Reshaping a minibinder against a bacterial toxin

The target is a toxin from Pseudomonadota, or possibly one domain of it. Its binding site spans a helical surface and a neighboring strand near the N-terminus, with aromatic and aliphatic side chains set among charged ones.

Target sequence: MTRNFKLTPVAKEDLRSIWIYSFQNWGEAQADKYVTEIYNRFEWLADNPQIGKQRDDVEQGYFCFMQGSHLIFYICEGADIHIIGVLHKSMDVLNYFDS

The starting design is an 85-residue helical minibinder: ENLSEEEEKERKISKIDEAIEVLEDENADKIDILIELYGVARILRSEGSNKLYELYLEEYPENGSEAARKFAINKLKKIKKKILQ

Computed backbone of the complex, before any changes:
Amino acid sequence: MTRNFKLTPVAKEDLRSIWIYSFQNWGEAQADKYVTEIYNRFEWLADNPQIGKQRDDVEQGYFCFMQGSHLIFYICEGADIHIIGVLHKSMDVLNYFDS
Amino acid sequence: ENLSEEEEKERKISKIDEAIEVLEDENADKIDILIELYGVARILRSEGSNKLYELYLEEYPENGSEAARKFAINKLKKIKKKILQ
């Protein structure tokens, strides 16, 4: 069975913001590399969905994994995962999901 | 959940068509394109194109956005044709 991941529109915008921030601070090559590394982690989490930390304190069924300076939040949907946010580790997680 | 062979084929074609649509959109920027190419890589792994975003990134700095987009479109169209056979 082939496992996949999906990105919410909000998660797509998170990736865009990360790329722009990284571009402004370290240039295009580093921005491309960093976002590609986050994407590769999405693939790895799709194959290993139980490895993330349960974050039921945020919402029932939420999982979290730290990649670099960002937290990847996802939920499990059958054999697939759904990436629901990519937050900088300094962000207020509860405020992010309530907003 | 298990998909039939036909349902999986239809899912692959749909993702390929969505990616081509974004690649042809003159308003799409680099990150819009990369997000779509990331999205198709996993679905297309069995078709030998699991790293199309890397090929796009290799083409982009040397030949620019238009050339990189055309390259990616051509690869996706070839994969689509192969799947439809």

Most of the starting interface comes from the binder's second helix, which runs from the target's Arg16 and Trp19, past Tyr39, to Phe5 and Asp47. The third helix adds contacts alongside. All structures and binding outcomes here are computed, not measured. Each trial makes one or more swaps in the incumbent, the best binder so far.

Trial 1 swaps Tyr38 to Val in the second helix. The tyrosine lies against target Val35, Thr36 and Tyr39, hydrogen bonding with Thr36 and Tyr39. The model predicts impaired binding, so the starting design stays. The variant has no reliable placement, plausibly because valine offers neither the ring's reach nor a polar side chain.

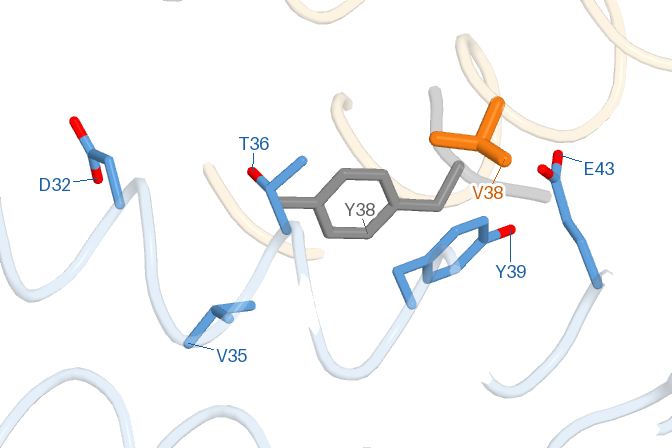
Tyr38 to Val is shown near target Val35, Thr36 and Tyr39, with the old side chain gray, the new one orange and target residues blue. Only one of the repeated predictions is pictured each time, with dashes for its possible hydrogen bonds; the discussion ignores those that don't recur across predictions.

Trial 2 combines Tyr38 to His, Ile43 to Thr and Ser46 to Trp. Tyr38 has the contacts just described, Ile43 grazes target Asn4, and Ser46 sits in a loop without a steady partner. The modeled complex suggests much tighter binding, and all three swaps enter the incumbent. The binder shifts, and His38 meets target Phe5 and Tyr39 while hydrogen bonding to Glu43. Binder Asp32 gains a salt bridge to target Lys12, and binder Ile31 reaches target Leu15. Since Thr43 and Trp46 make no lasting contact, histidine is the tempting explanation, but this trial cannot divide the credit.

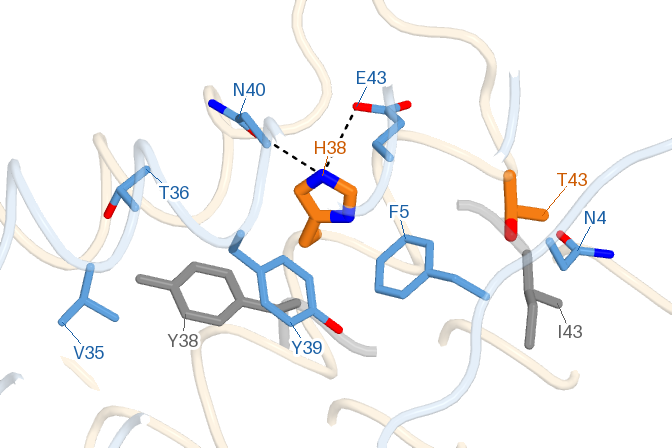
Tyr38 to His and Ile43 to Thr are shown with target Asn4, Phe5, Tyr39 and Glu43.

Trial 3 swaps His38 to Val, replacing the ring that contacts target Phe5, Tyr39 and Glu43. The prediction flags this as probably far looser than the incumbent. Valine keeps only the Tyr39 contact. This single swap suggests that histidine matters for spanning the aromatic patch and reaching the acid beside it.

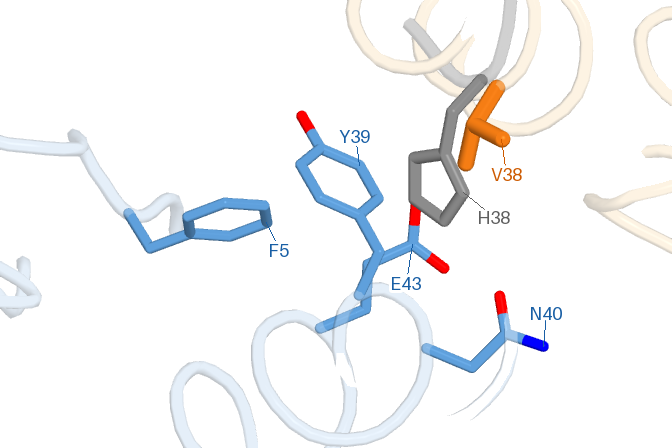
His38 to Val is shown with target Phe5, Tyr39 and Glu43.

Trial 4 makes His38 to Phe, Asn50 to Asp and Leu57 to Phe. His38 bonds to target Glu43, the loop residue Asn50 touches target Thr36, and Leu57 in the third helix rests on target Asp32. Upon these swaps, the complex is predicted to form far less readily. No dependable arrangement emerges. Phenylalanine cannot supply histidine's hydrogen bond, although either companion swap could also be responsible.

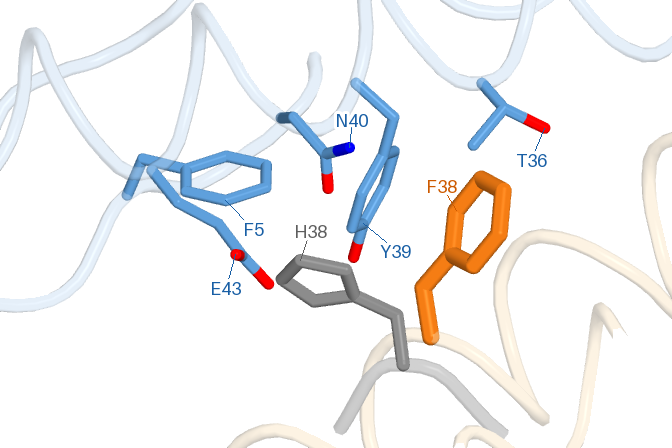
His38 to Phe is shown with target Phe5, Thr36, Tyr39 and Glu43.

Trial 5 makes Ile31 to Pro, Asp32 to Gln, Leu34 to Tyr and Leu57 to Met. On the target, the isoleucine touches Leu15 and Arg16, the aspartate pairs with Lys12 and Arg16, and the leucines meet Tyr39 and Asp32, respectively. As a result of the swaps, much predicted affinity is lost. The binder's position becomes uncertain. Proline may disturb the second helix, and glutamine removes a complementary charge, but neither is tested alone.

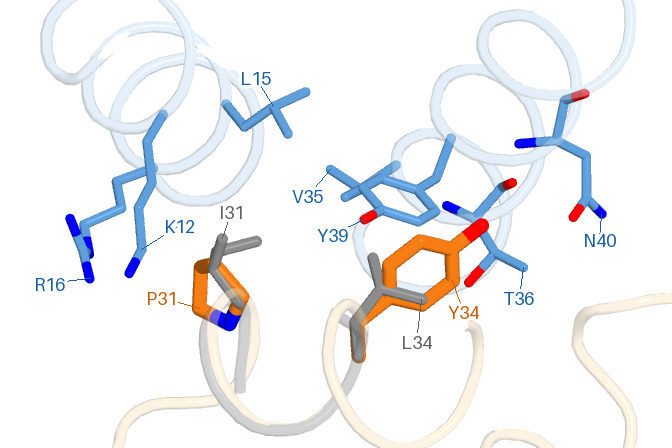
Ile31 to Pro and Leu34 to Tyr are laid onto the earlier design's pose near target Leu15, Arg16 and Tyr39.

Trial 6 makes Asp32 to Phe, Leu34 to Met, Asn50 to Gln and Tyr53 to Trp. The aspartate bridges to target Lys12 and Arg16, the leucine and asparagine touch target Tyr39 and Thr36, respectively, and the tyrosine only brushes target Asp32 and Thr36. Model output indicates severely impaired binding, with no trustworthy geometry. Placing a neutral ring where an acid faced basic residues is one likely cost.

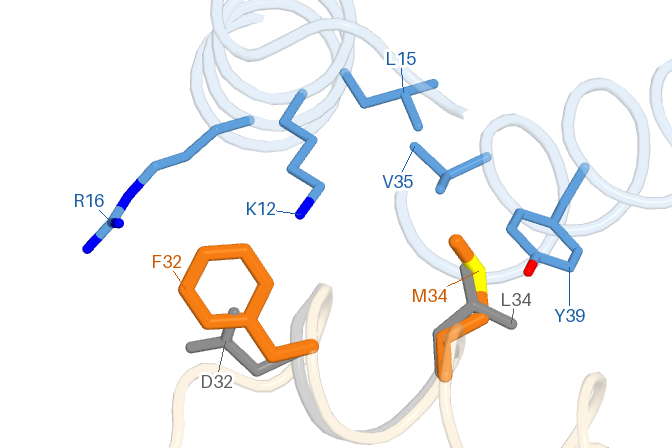
Leu34 to Met and Asp32 to Phe are shown with target Lys12, Arg16 and Tyr39.

Trial 7 makes Ile35 to Tyr, Asn50 to Gly, Leu52 to Ser and Glu62 to Lys. Ile35, in the second helix, sits against target Lys12 and Tyr39, and Asn50 against target Thr36; the others have no steady partner. The modeled complex suggests looser binding than the incumbent's. Tyr35 adds target Phe5 and Leu7 to its contacts, but Gly50 lets go, and binder Arg42 and Ser49 lose their polar links to target Glu43. The accompanying swaps may cost more than the larger ring supplies.

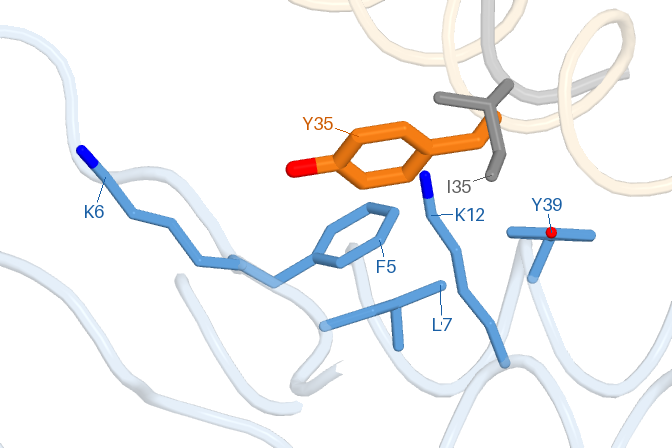
Ile35 to Tyr is shown with target Phe5, Leu7, Lys12 and Tyr39.

Trial 8 swaps only Leu57 to His, at the contact with target Asp32. The prediction marks it as probably far looser, and the model cannot place the binder with confidence. A neighboring acid does not guarantee that a polar side chain will fit; the rigid ring may suit this spot less well than an aliphatic chain.

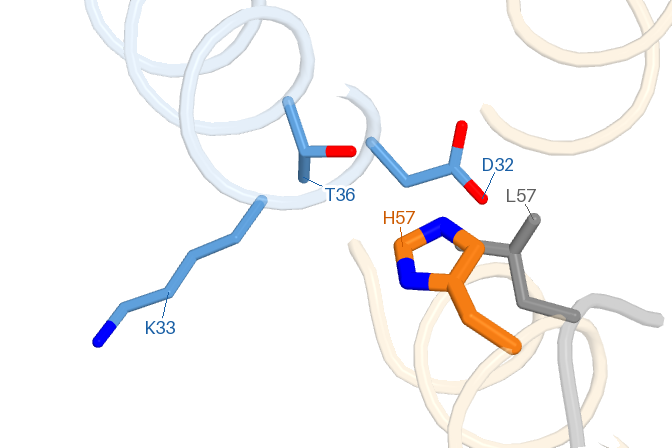
Leu57 to His is shown with target Asp32, Lys33 and Thr36.

Trial 9 combines Leu34 to Trp, Tyr53 to His and Leu57 to Asn. The leucines touch target Tyr39 and Asp32, respectively, while the tyrosine skims target Asp32 and Thr36. With these swaps, the complex is expected to form far less readily. There is no reliable structure to inspect, so crowding by tryptophan and poorer packing at position 57 remain guesses.

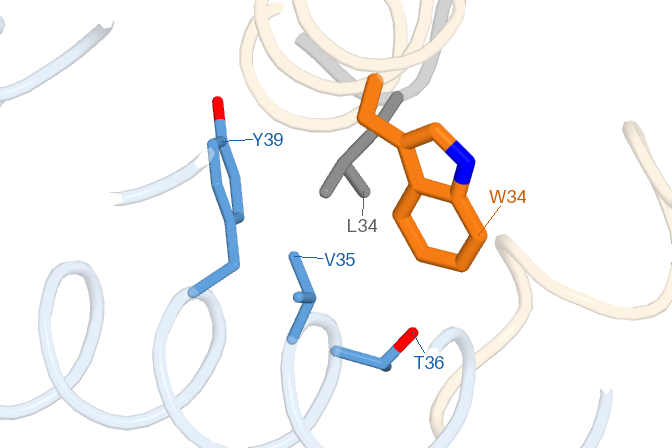
Leu34 to Trp is shown with target Val35, Thr36 and Tyr39.

Trial 10 makes Lys30 to Leu, Asp32 to Trp and Asn50 to Gln. Lys30 lies along target Trp19 and pairs with target Glu28 and Asp32. The binder's own Asp32 pairs with target Lys12 and Arg16, and Asn50 touches target Thr36. The result is a large loss of predicted affinity, with no settled binding mode. Removing salt bridges to both the acidic and basic patches is a plausible cause.

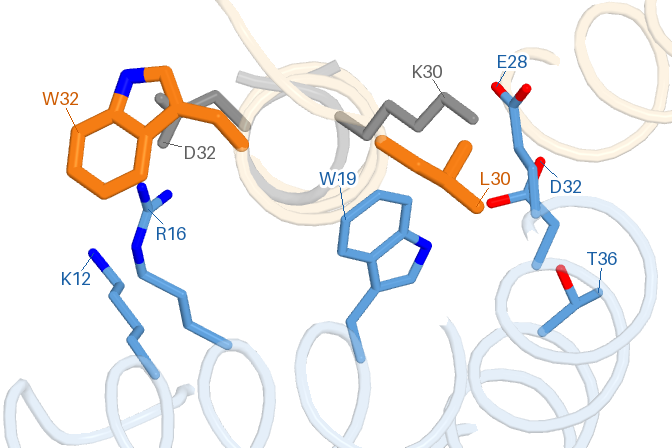
Lys30 to Leu and Asp32 to Trp are shown with target Lys12, Arg16, Trp19, Glu28 and Asp32.

Trial 11 makes Asp29 to Lys, Lys30 to Leu and Arg42 to Phe. Asp29, in a loop, pairs with target Arg16, and Lys30 with target Glu28 and Asp32. Farther along the second helix, Arg42 engages target Glu43, Asp47 and the Arg3 backbone. The model predicts impaired binding. In a shifted pose, Lys29 touches target Trp19, Leu30 touches target Asp32, and Phe42 covers target Asn4, Phe5 and Lys6. This packing apparently fails to repay the lost salt bridges and the broken bond from His38 to target Glu43.

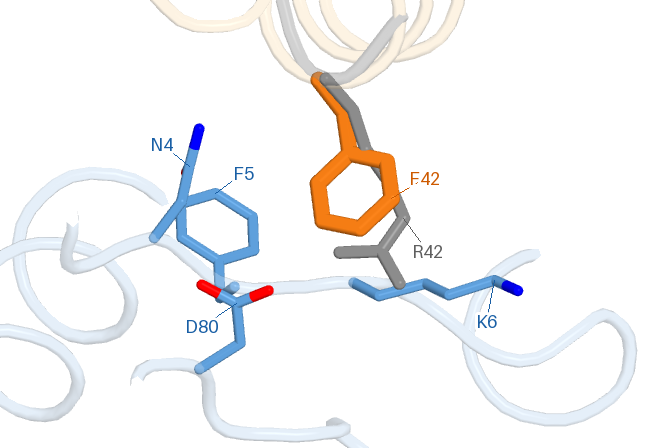
Arg42 to Phe is shown near target Asn4, Phe5 and Lys6, with the old binder laid onto the new pose.

Trial 12 swaps Lys30 to Asn, changing only the residue that meets target Trp19, Glu28 and Asp32. Modeling suggests much looser binding than the incumbent's and yields no convincing placement. Asparagine is short and neutral, so it probably sacrifices both lysine's packing and its attraction to the acids.

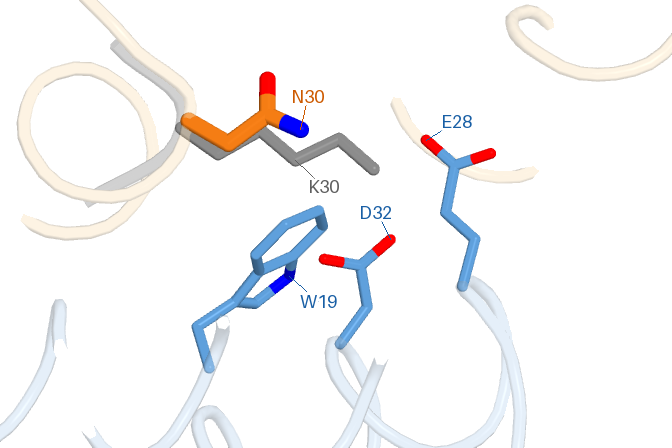
Lys30 to Asn is shown with target Trp19, Glu28 and Asp32.

Trial 13 makes Ile35 to Glu, Asn50 to Asp and Tyr53 to Phe. Ile35 contacts target Lys12 and Tyr39, Asn50 contacts target Thr36, and Tyr53 is marginally engaged. The prediction flags the set as probably looser. Glu35 forms a salt bridge with target Lys12 and Phe53 settles on target Thr36, but Asp50 disengages, Leu34 moves from target Tyr39 to Val35, and Ser49 loses its bond to target Glu43. The new charge pair seems insufficient to offset the other changes.

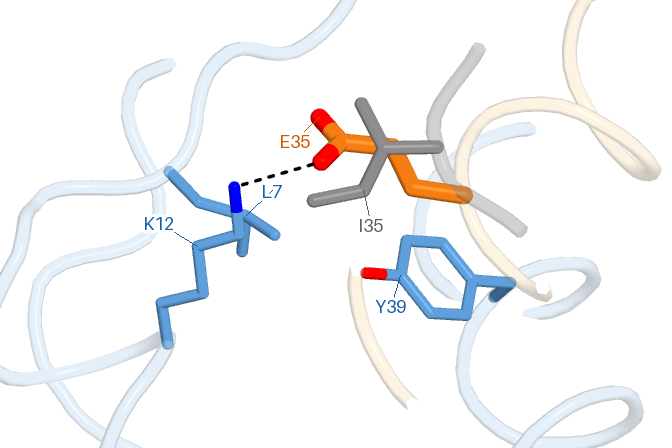
Ile35 to Glu is shown with target Leu7, Lys12 and Tyr39.

Trial 14 swaps Pro61 to Phe in the third helix, where proline has no lasting contact with the target. Upon this swap, the complex is predicted to form more readily, and Phe61 joins the incumbent. The ring lies against target Glu28 and Ala29, while binder Tyr60 gains a hydrogen bond to Glu28. The benefit may come from extending the interface, from freeing the backbone of proline's constraint, or both.

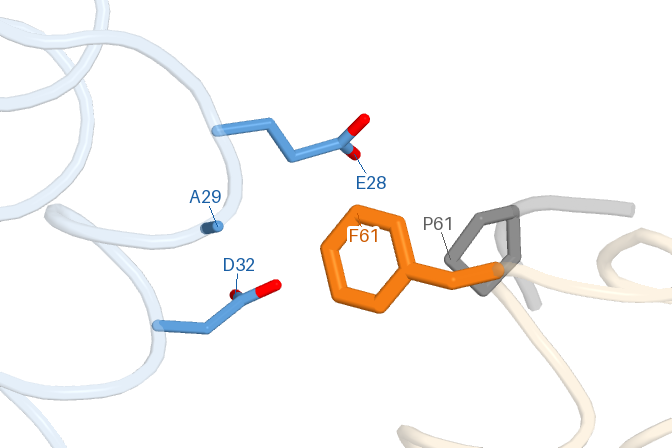
Pro61 to Phe is shown with target Glu28, Ala29 and Asp32.

Trial 15 swaps Leu57 to Met where the leucine rests on target Asp32. As a result, much predicted affinity is lost. Methionine still touches that aspartate, which gains a hydrogen bond from binder Tyr53 and loses packing from binder Lys30. These modest changes do not explain so large a drop.

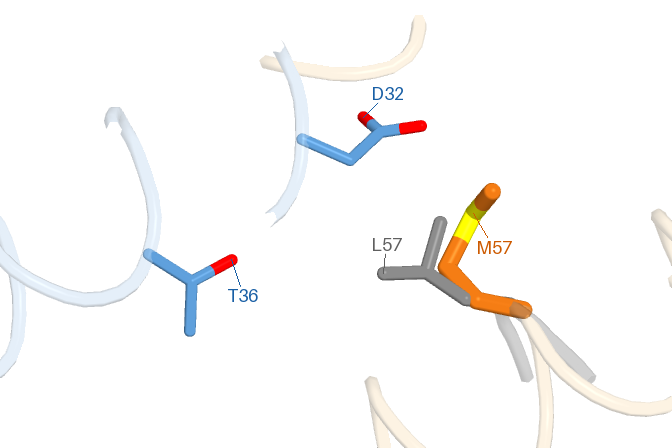
Leu57 to Met is shown with target Asp32 and Thr36.

Trial 16 makes Ile31 to Val, Asp32 to Leu and Arg42 to Met. On the target, the isoleucine meets Leu15 and Arg16, the aspartate meets Lys12 and Arg16, and the arginine meets Arg3, Glu43 and Asp47. Model output indicates greatly impaired binding and leaves the docking uncertain. Charge pairing is removed at both ends of the helix, a likely contributor.

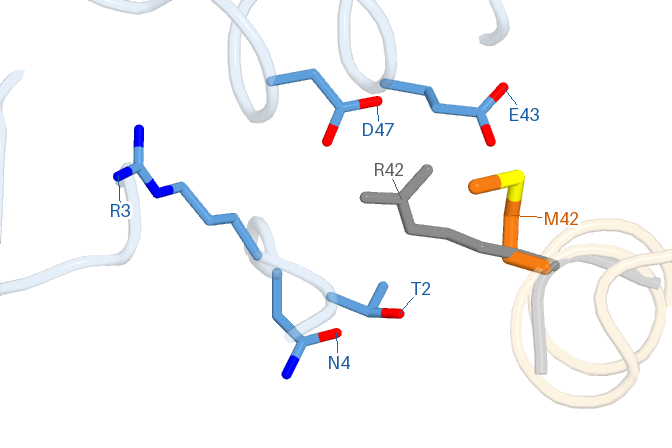
Arg42 to Met is laid onto the earlier design's pose near target Arg3, Glu43 and Asp47.

Trial 17 swaps Lys15 to Met in the first helix, where lysine has no steady target partner. The modeled complex suggests looser binding than the incumbent's. Methionine finds no partner either, yet binder Tyr60 and Phe61 lose their packing around target Glu28. Any effect is presumably indirect, perhaps through overall charge or helix arrangement.

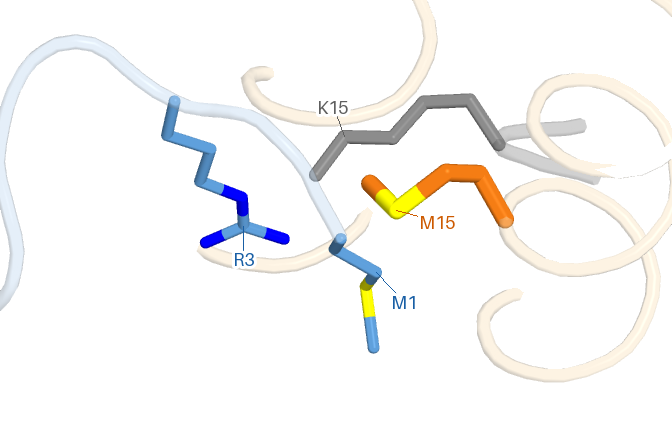
Lys15 to Met is shown with target Met1 and Arg3.

Trial 18 makes Glu1 to Asn, Ile35 to Tyr, Lys51 to Pro and Leu57 to Met. Ile35 touches target Lys12 and Tyr39, Leu57 touches target Asp32, and the other two are loop residues without stable target contacts. The prediction flags this as probably tighter, and all four swaps are kept. Tyr35 retains isoleucine's partners, adds target Phe5, Lys6 and Leu7, and hydrogen bonds to the Leu7 backbone. Binder Ile31 gains contacts with target Val35 and Tyr39, although Tyr60 and Phe61 lose packing against target Glu28. Met57 stays on target Asp32, while Asn1 and Pro51 remain unengaged. Tyrosine's reach may help, but both Tyr35 and Met57 appear in earlier losing variants, so the gain belongs to the combination.

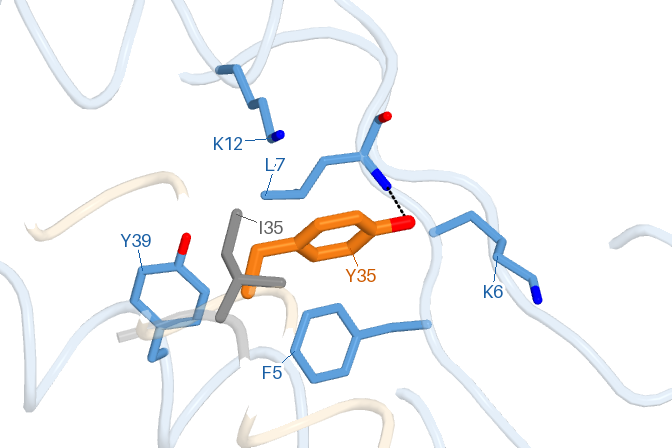
Ile35 to Tyr is shown with target Phe5, Lys6, Leu7, Lys12 and Tyr39.

The trial 18 design is the best overall, with a confidently modeled interface and far better predicted binding than the start. It carries Glu1 to Asn, Ile35 to Tyr, Tyr38 to His, Ile43 to Thr, Ser46 to Trp, Lys51 to Pro, Leu57 to Met and Pro61 to Phe.

Final sequence: NNLSEEEEKERKISKIDEAIEVLEDENADKIDILYELHGVARTLRWEGSNPLYELYMEEYFENGSEAARKFAINKLKKIKKKILQ

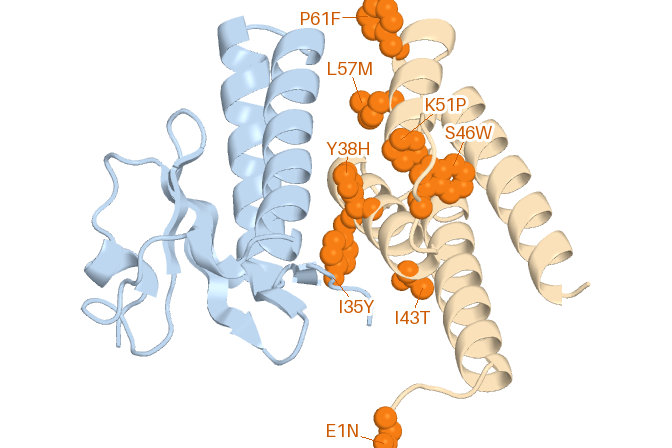
The whole final complex shows the target in pale blue and the binder in pale orange, with side chains that differ from the start as orange spheres.

Against this target, the predictions favor a second helix with a packed center and complementary charges at both ends. At one end, binder Asp29 and Asp32 face the target's basic patch of Lys12 and Arg16, while the long, positive Lys30 reaches target Glu28 and Asp32. At the other, binder Arg42 meets target Glu43 and Asp47. Between them, Ile31 and Leu34 supply hydrophobic packing, and His38 offers a ring that can also hydrogen bond to target Glu43. Tyrosine at 35 extends to the target's strand, though its value appears to depend on the surrounding sequence.

On the third helix, the predictions favor phenylalanine over proline at 61, with Tyr60 bonding to target Glu28, and an aliphatic residue at 57, where methionine succeeds only in combination. They disfavor valine at 38, asparagine at 30, histidine at 57 and methionine at 15, even though that last position makes no steady contact. They also argue against trading the charged anchors for hydrophobic bulk, although that evidence comes from grouped swaps.